# Editing a nanobody against a Pontibacter sugar-binding protein

The target, a sugar-binding protein from Pontibacter actiniarum: MYTAPNLITIVSKENLDDYNGHPNKREIILENGLVKQKITYDDAYFWSYTDTIDYYYDAARRLQRTRQRTKHYVIERNYAFDAKGNLRSILGEKKDRYDNTVVGTTEEHFGGYDDKPNPLKGICLWQDLLYLTLSANNFTSYSYRGDKGFRDITWTLAYDENGNADFSK

The starting nanobody: EVQLVESGGGQVETGGSLRLSCQASGSISGALILAWFRQRPGKEREFVATIERLRRTETYGSSVKGRFTISRDNAKSTVYLQMNSLKPEDTAVYYCYAAFPGAQSWGQGTQVTVSS

This is the structural model for those sequences.
Amino acid sequence: MYTAPNLITIVSKENLDDYNGHPNKREIILENGLVKQKITYDDAYFWSYTDTIDYYYDAARRLQRTRQRTKHYVIERNYAFDAKGNLRSILGEKKDRYDNTVVGTTEEHFGGYDDKPNPLKGICLWQDLLYLTLSANNFTSYSYRGDKGFRDITWTLAYDENGNADFSK
Amino acid sequence: EVQLVESGGGQVETGGSLRLSCQASGSISGALILAWFRQRPGKEREFVATIERLRRTETYGSSVKGRFTISRDNAKSTVYLQMNSLKPEDTAVYYCYAAFPGAQSWGQGTQVTVSS
Repeated sequence: MYTAPNLITIVSKENLDDYNGHPNKREIILENGLVKQKITYDDAYFWSYTDTIDYYYDAARRLQRTRQRTKHYVIERNYAFDAKGNLRSILGEKKDRYDNTVVGTTEEHFGGYDDKPNPLKGICLWQDLLYLTLSANNFTSYSYRGDKGFRDITWTLAYDENGNADFSK
Repeated sequence: EVQLVESGGGQVETGGSLRLSCQASGSISGALILAWFRQRPGKEREFVATIERLRRTETYGSSVKGRFTISRDNAKSTVYLQMNSLKPEDTAVYYCYAAFPGAQSWGQGTQVTVSS
């Protein structure tokens, strides 16, 4: 992997075996240590297929909005945080890329935050899990409304004598 | 801290199948992320498969999509990786990973060797 100061390129050679011989490539563009854009090249669609995610931050460097462009859709997501830096909601809107018709919406809500550090905060995970790295603390409730149905999930956190979450008792 | 122990590795011929297991020392029902990674000889650790709980997604590395399946059994506190149509390039140490609200863990790895 070769990187320029503001570019990270990831190439998977495994695609060459079973995906018509074309590499799968991802480019991550950074600005001031923050992810600015992610581009995924997918050879499942001939030459022109790319997924692009643009990342927009507020003055406190918290993720405020993403815009994802796929072959057929534009997906806007808006992120809302509370005063403690904990993610409270992600509101998503999916539009047809060409006629701008709204084809779906999603709502995600996060709550029941503790006061302990989130161990995933600031860790650059693989792409679709970034939202788990944004909050300062750990949530205990989650709701989803959208194309995958309706879900409300809660859990409890147990802590050891050092204040760390303990799931192994 | 949840401990993770992988098993089910071994030698298998090209085209064969193996099923890896990852036993957790406690409940995995609260895990936000359950995943498998692998490290092939002379290469860095790479992503293989993920189950993500909240959005209910399963994601696979490009080289294993269509051949590998990640699954979980909460009653047994176990994560599985079903590996079909194995190739010599799948030879690697396979690692289990779990992330929980407030914690994360890695397993110690299990060797998979695919012979010609």

The site combines a hydrophobic stretch of the target (W126, L129, Y131, L132), a neighboring aromatic patch (F139, Y142, W155) near charged E108 and R151, and F167 near the chain's end. Numbering is sequential along each chain, without an antibody scheme.

All structures and outcomes here are computed predictions, not laboratory measurements. Each round edits the working design, the best nanobody so far, and is compared with it.

## Round 1: L54->Y + G102->I

Problem: What happens with larger side chains in CDR2 and CDR3?

Solution: Predicted binding is essentially unchanged, and neither edit is kept. The nanobody docks differently. Its L54 packs against target F139, Y142 and W155, whereas tyrosine only grazes target D128. Isoleucine trades glycine's backbone hydrogen bond with target N138 for packing on R151 and I153, perhaps compensating.

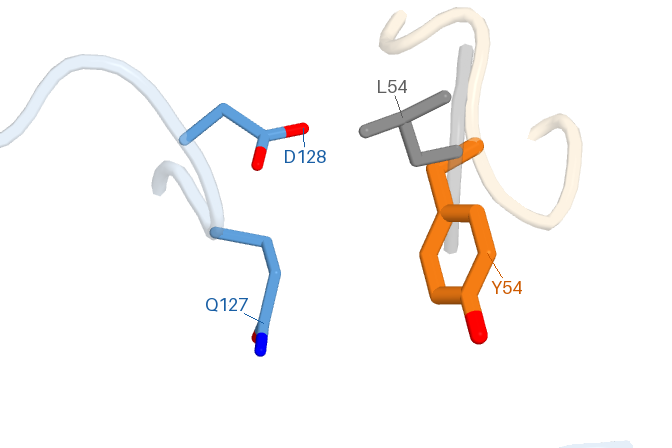
L54->Y near target Q127 and D128, with the old side chain gray, the new one orange and target residues blue. These views use one predicted model apiece and draw its polar contacts as dashes; the text counts only contacts that most of the models share.

## Round 2: I33->F + L54->I

Problem: How does an aromatic ring in CDR1 fare alongside a leucine isomer in CDR2?

Solution: The calculation strongly disfavors the pair, which is dropped. Binder I33 normally rests on target W126, L129 and L132, and L54 on the aromatic patch. The variant has no reliable docking position, so its contacts cannot explain the loss.

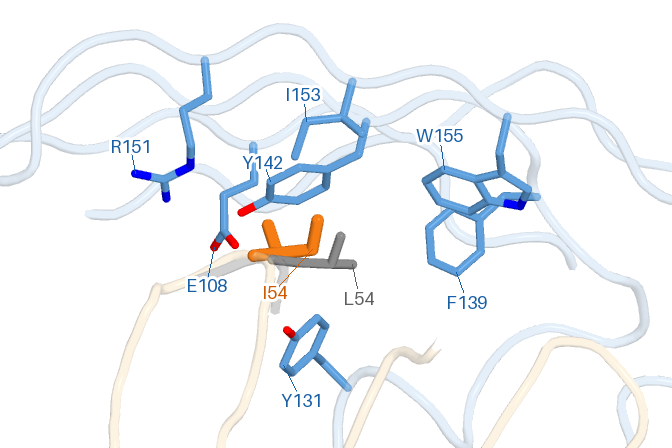
L54->I overlaid near target F139, Y142 and W155.

## Round 3: R53->W

Problem: What does swapping a CDR2 charge for a large ring do?

Solution: Predicted binding is much weaker, so arginine stays. It only brushes target I153 and W155, yet with tryptophan no convincing complex forms. The ring may crowd the loop, but that is conjecture.

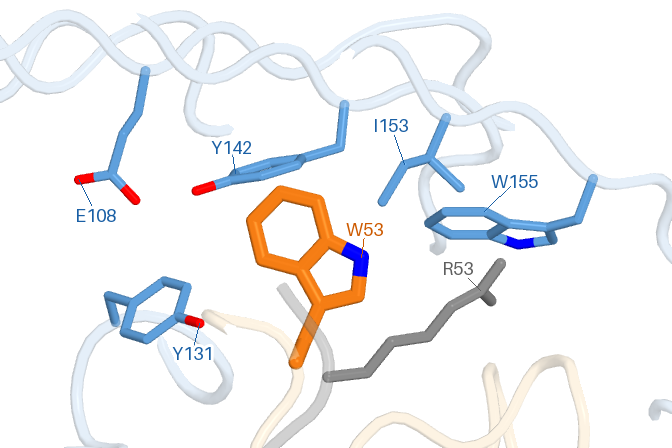
R53->W overlaid near target I153 and W155.

## Round 4: E52->D

Problem: Does shortening a CDR2 acid matter?

Solution: Predicted binding is improved, and D52 joins the working design. Aspartate gives up glutamate's packing on target L129 but keeps the hydrogen bond to Y131. Binder R55 gains a backbone hydrogen bond to target R151, suggesting that the shorter acid seats the loop better.

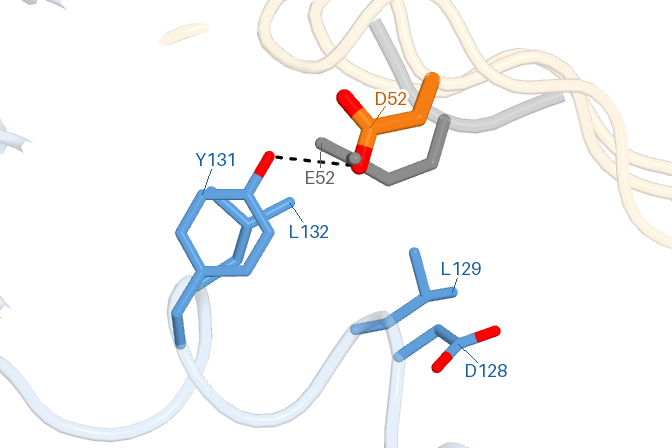
E52->D beside target L129 and Y131.

## Round 5: L54->I

Problem: How does this CDR2 edit fare alone?

Solution: Predicted binding is sharply reduced, so leucine remains. Isoleucine still meets the target's aromatic patch and adds Y131, but the backbone hydrogen bond to R151 goes, as do CDR3 contacts with target P119 and L120. Branching nearer the backbone may distort the fit.

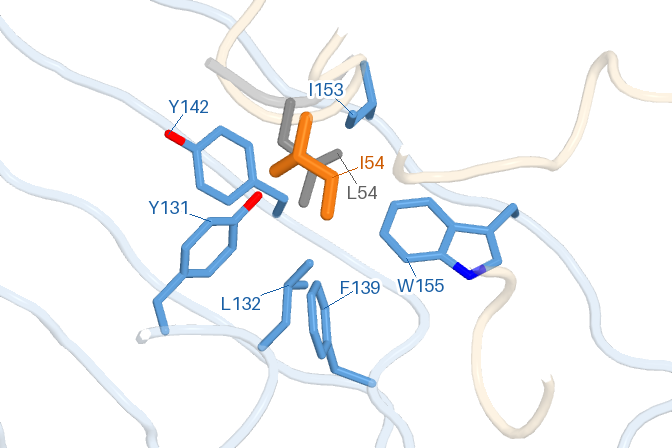
L54->I among target Y131, F139, Y142 and W155.

## Round 6: T50->M + L54->I

Problem: What if isoleucine comes with a longer side chain earlier in CDR2?

Solution: The pair is computed to be highly unfavorable and is discarded. As the nanobody shifts, position 50 leaves target W126 and L129 for D128, and position 54 loses W155. Isoleucine alone is already costly, so methionine's share is unclear.

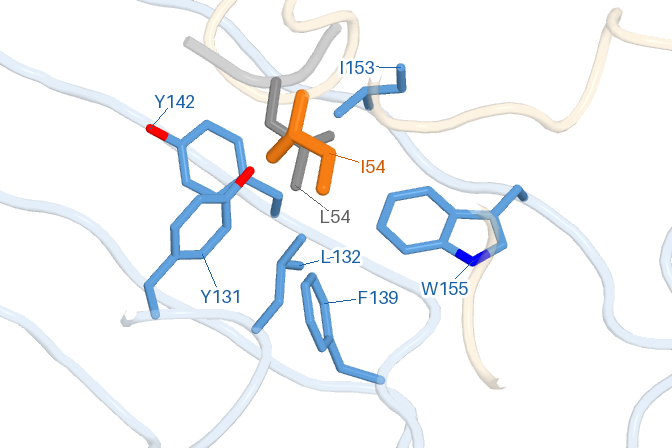
L54->I beside target Y131, F139 and Y142.

## Round 7: F100->L + P101->L

Problem: Can leucines replace two rings in CDR3?

Solution: Predicted binding is weaker, and both rings stay. Both originally contact target F167, with proline also on W155 and L157. In the shifted complex, binder L100 skims target L129, while L101 lies on Y131 and R151. Hydrophobic character alone seems insufficient.

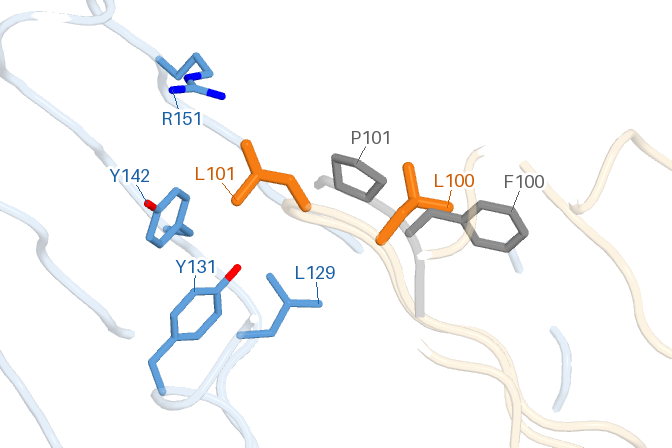
F100->L + P101->L near target L129, Y131 and R151.

## Round 8: G26->W + F100->W

Problem: What follows from placing tryptophans in CDR1 and CDR3?

Solution: The calculation favors the pair, and both carry forward. Where glycine has no lasting contact, binder W26 covers target D166, F167 and S168. Binder W100 preserves phenylalanine's packing on F167. The added surface plausibly helps, though neither edit is tested alone.

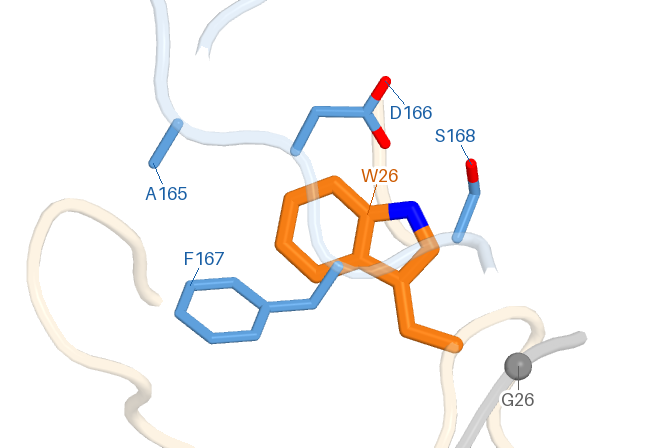
G26->W beside target D166, F167 and S168.

## Round 9: L32->Q + D52->Y

Problem: How do a polar CDR1 residue and an aromatic CDR2 residue fare together?

Solution: Predicted binding is greatly reduced, and neither is retained. The nanobody reorients, moving position 32 from target F139 and W155 to D128 and L129. Tyrosine abandons target Y131 for R26, W126 and the L125 backbone. Either lost anchor could matter.

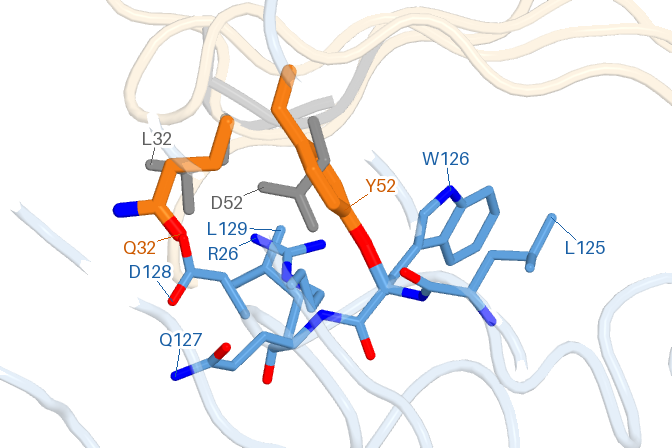
L32->Q + D52->Y near target R26, W126, D128 and L129.

## Round 10: L32->A + A103->F

Problem: What if CDR1 loses bulk while CDR3 gains it?

Solution: The calculation weighs heavily against this pair, so it is set aside. In a different orientation, binder A32 touches target L129 instead of F139 and W155, possibly being too short for that patch. F103 finds no stable partner, where the original alanine grazes target P119 and A165.

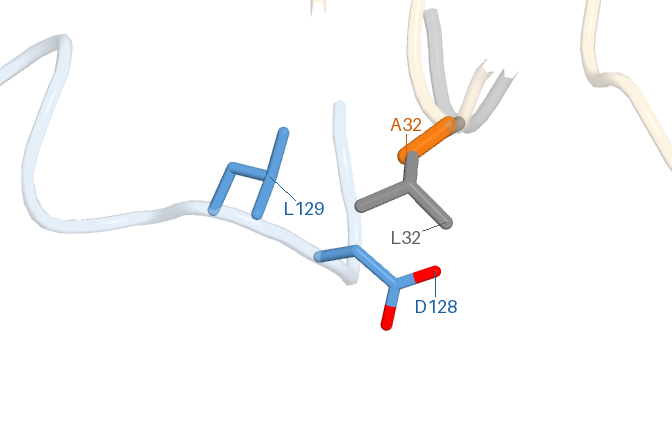
L32->A near target D128 and L129.

## Round 11: G102->M + Q104->H

Problem: What do methionine and histidine bring to CDR3?

Solution: Predicted binding is stronger, and both enter the working design. Methionine exchanges glycine's backbone hydrogen bond with target N138 for packing on K116, N138, L157 and Y159. Histidine stays on target L120 but loses a hydrogen bond to the P119 backbone. Binder T59 gains one to target D128. Flexible methionine may fill spare room, but its effect is not isolated.

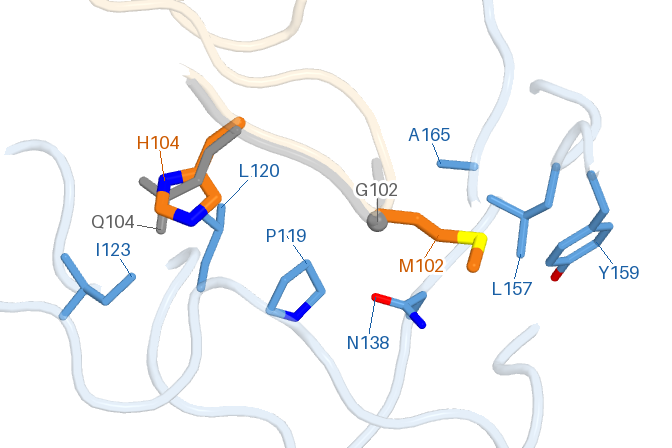
G102->M + Q104->H near target L120, N138, L157 and Y159.

## Round 12: R55->Q + A103->S

Problem: How do neutral polar replacements in CDR2 and CDR3 fare?

Solution: Predicted binding is far weaker, with no dependable docking, and both are dropped. Glutamine cannot reproduce arginine's salt bridge to target E108, a plausible cost. Position 103 has little contact to lose, although serine could contribute.

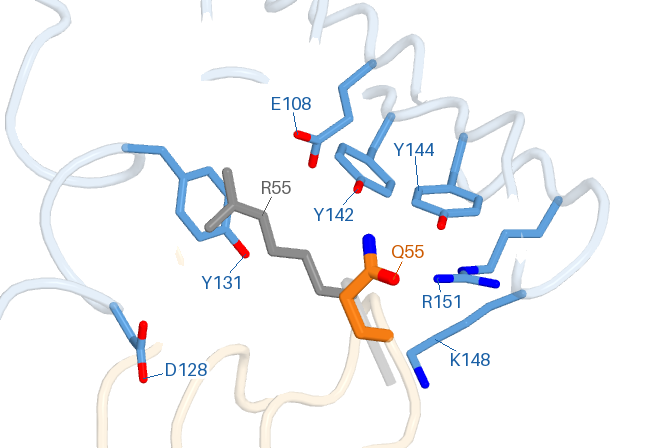
R55->Q overlaid near target E108, Y131 and R151.

## Round 13: L54->I + P101->G

Problem: What happens when the CDR2 isoleucine accompanies a more flexible CDR3?

Solution: This combination is strongly disfavored by the calculation and left behind. Isoleucine keeps leucine's partners here, but glycine loses target W155 and scarcely reaches F167. The nanobody shifts, taking its I33 off target W126. Either edit may be responsible.

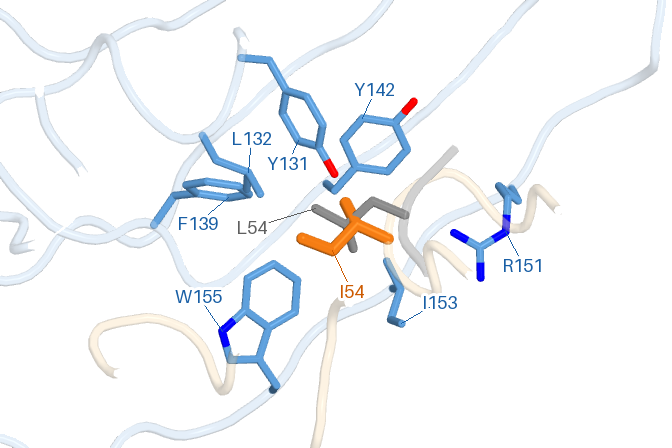
L54->I beside target F139, Y142, R151 and W155.

## Round 14: R55->K

Problem: Are two positive side chains interchangeable here in CDR2?

Solution: Predicted binding is much reduced, so arginine stays. Lysine retains the salt bridge to target E108 and packing on Y131, but loses the backbone hydrogen bond to R151. Binder I33 also leaves target W126. Arginine's flat, branched tip probably matters beyond its charge.

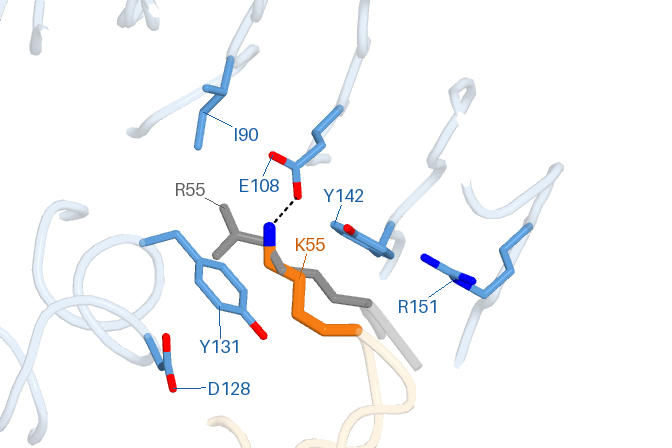
R55->K near target E108, Y131 and R151.

## Round 15: P101->S

Problem: What does serine do in place of the CDR3 proline?

Solution: The edit is computed to be very unfavorable and is not kept. Proline packs against target W155 and F167, while serine merely brushes L129 and Y131 in a rearranged complex. Proline likely supplies both nonpolar surface and loop rigidity.

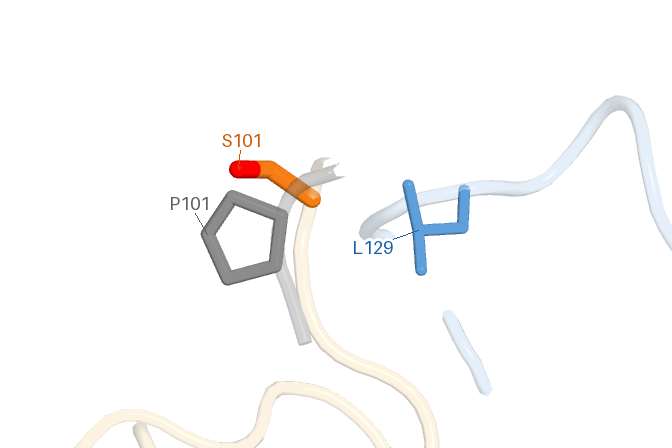
P101->S near target L129.

## Round 16: S27->D

Problem: How does a negative charge in CDR1 fare?

Solution: Predicted binding is far weaker, so serine remains. Serine lightly touches target F167 and K169, whereas aspartate holds no contact. The nanobody shifts and its W26 loses target A165, D166 and S168. Repulsion from D166 is one possible cause.

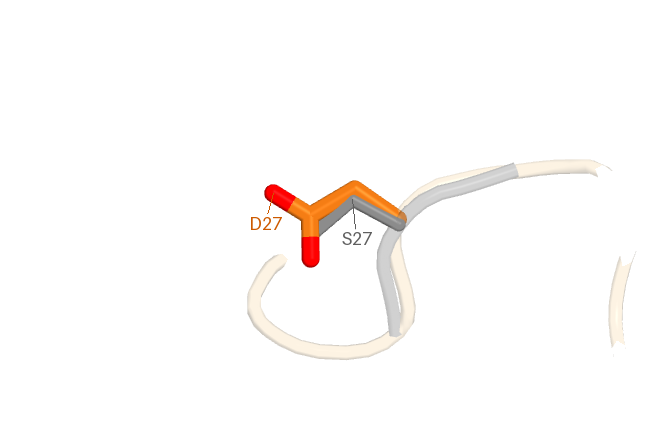
S27->D, with no target residue near enough to draw.

## Round 17: S27->N + R55->G

Problem: What results from an amide in CDR1 and a glycine in CDR2?

Solution: The calculation strongly disfavors both together, leaving the working design as it is. The nanobody docks elsewhere, with neither residue holding the target. Losing arginine's links to target E108, Y131 and R151 could suffice, so asparagine's effect is unknown.

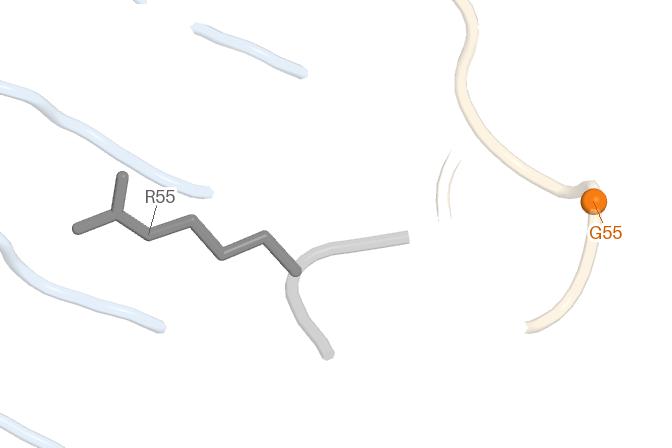
S27->N + R55->G, shown at position 55, with no target residue near enough to draw.

## The resulting design

The best design, from round 11, carries G26->W + E52->D + F100->W + G102->M + Q104->H. Its predicted binding is much stronger than the start's, with a confidently modelled interface.

Its sequence: EVQLVESGGGQVETGGSLRLSCQASWSISGALILAWFRQRPGKEREFVATIDRLRRTETYGSSVKGRFTISRDNAKSTVYLQMNSLKPEDTAVYYCYAAWPMAHSWGQGTQVTVSS

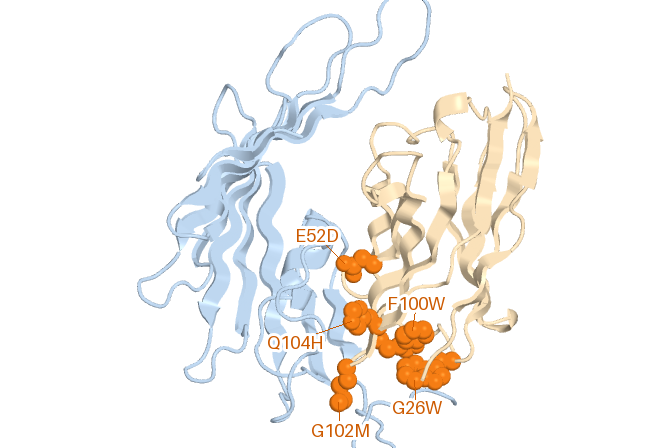
The final complex, with the target pale blue, the nanobody pale orange and changed side chains as orange spheres.

## What this target wants

The predictions favor a nonpolar bed for target W126, supplied by binder I33, A35, F37, F47 and T50. In CDR2 they favor a short acid at 52 for target Y131, leucine at 54 for the aromatic patch, and arginine at 55 for E108. Binder L32 and P101 cover target W155.

Added bulk is favored where it reaches more surface: binder W26 with W100 around target F167, and M102, paired with H104, against L157 and Y159.

The predictions argue against replacing binder R55 or P101, and against isoleucine at 54, tryptophan at 53 or aspartate at 27. Even conservative swaps and edits at lightly contacting positions can unsettle the modelled interface.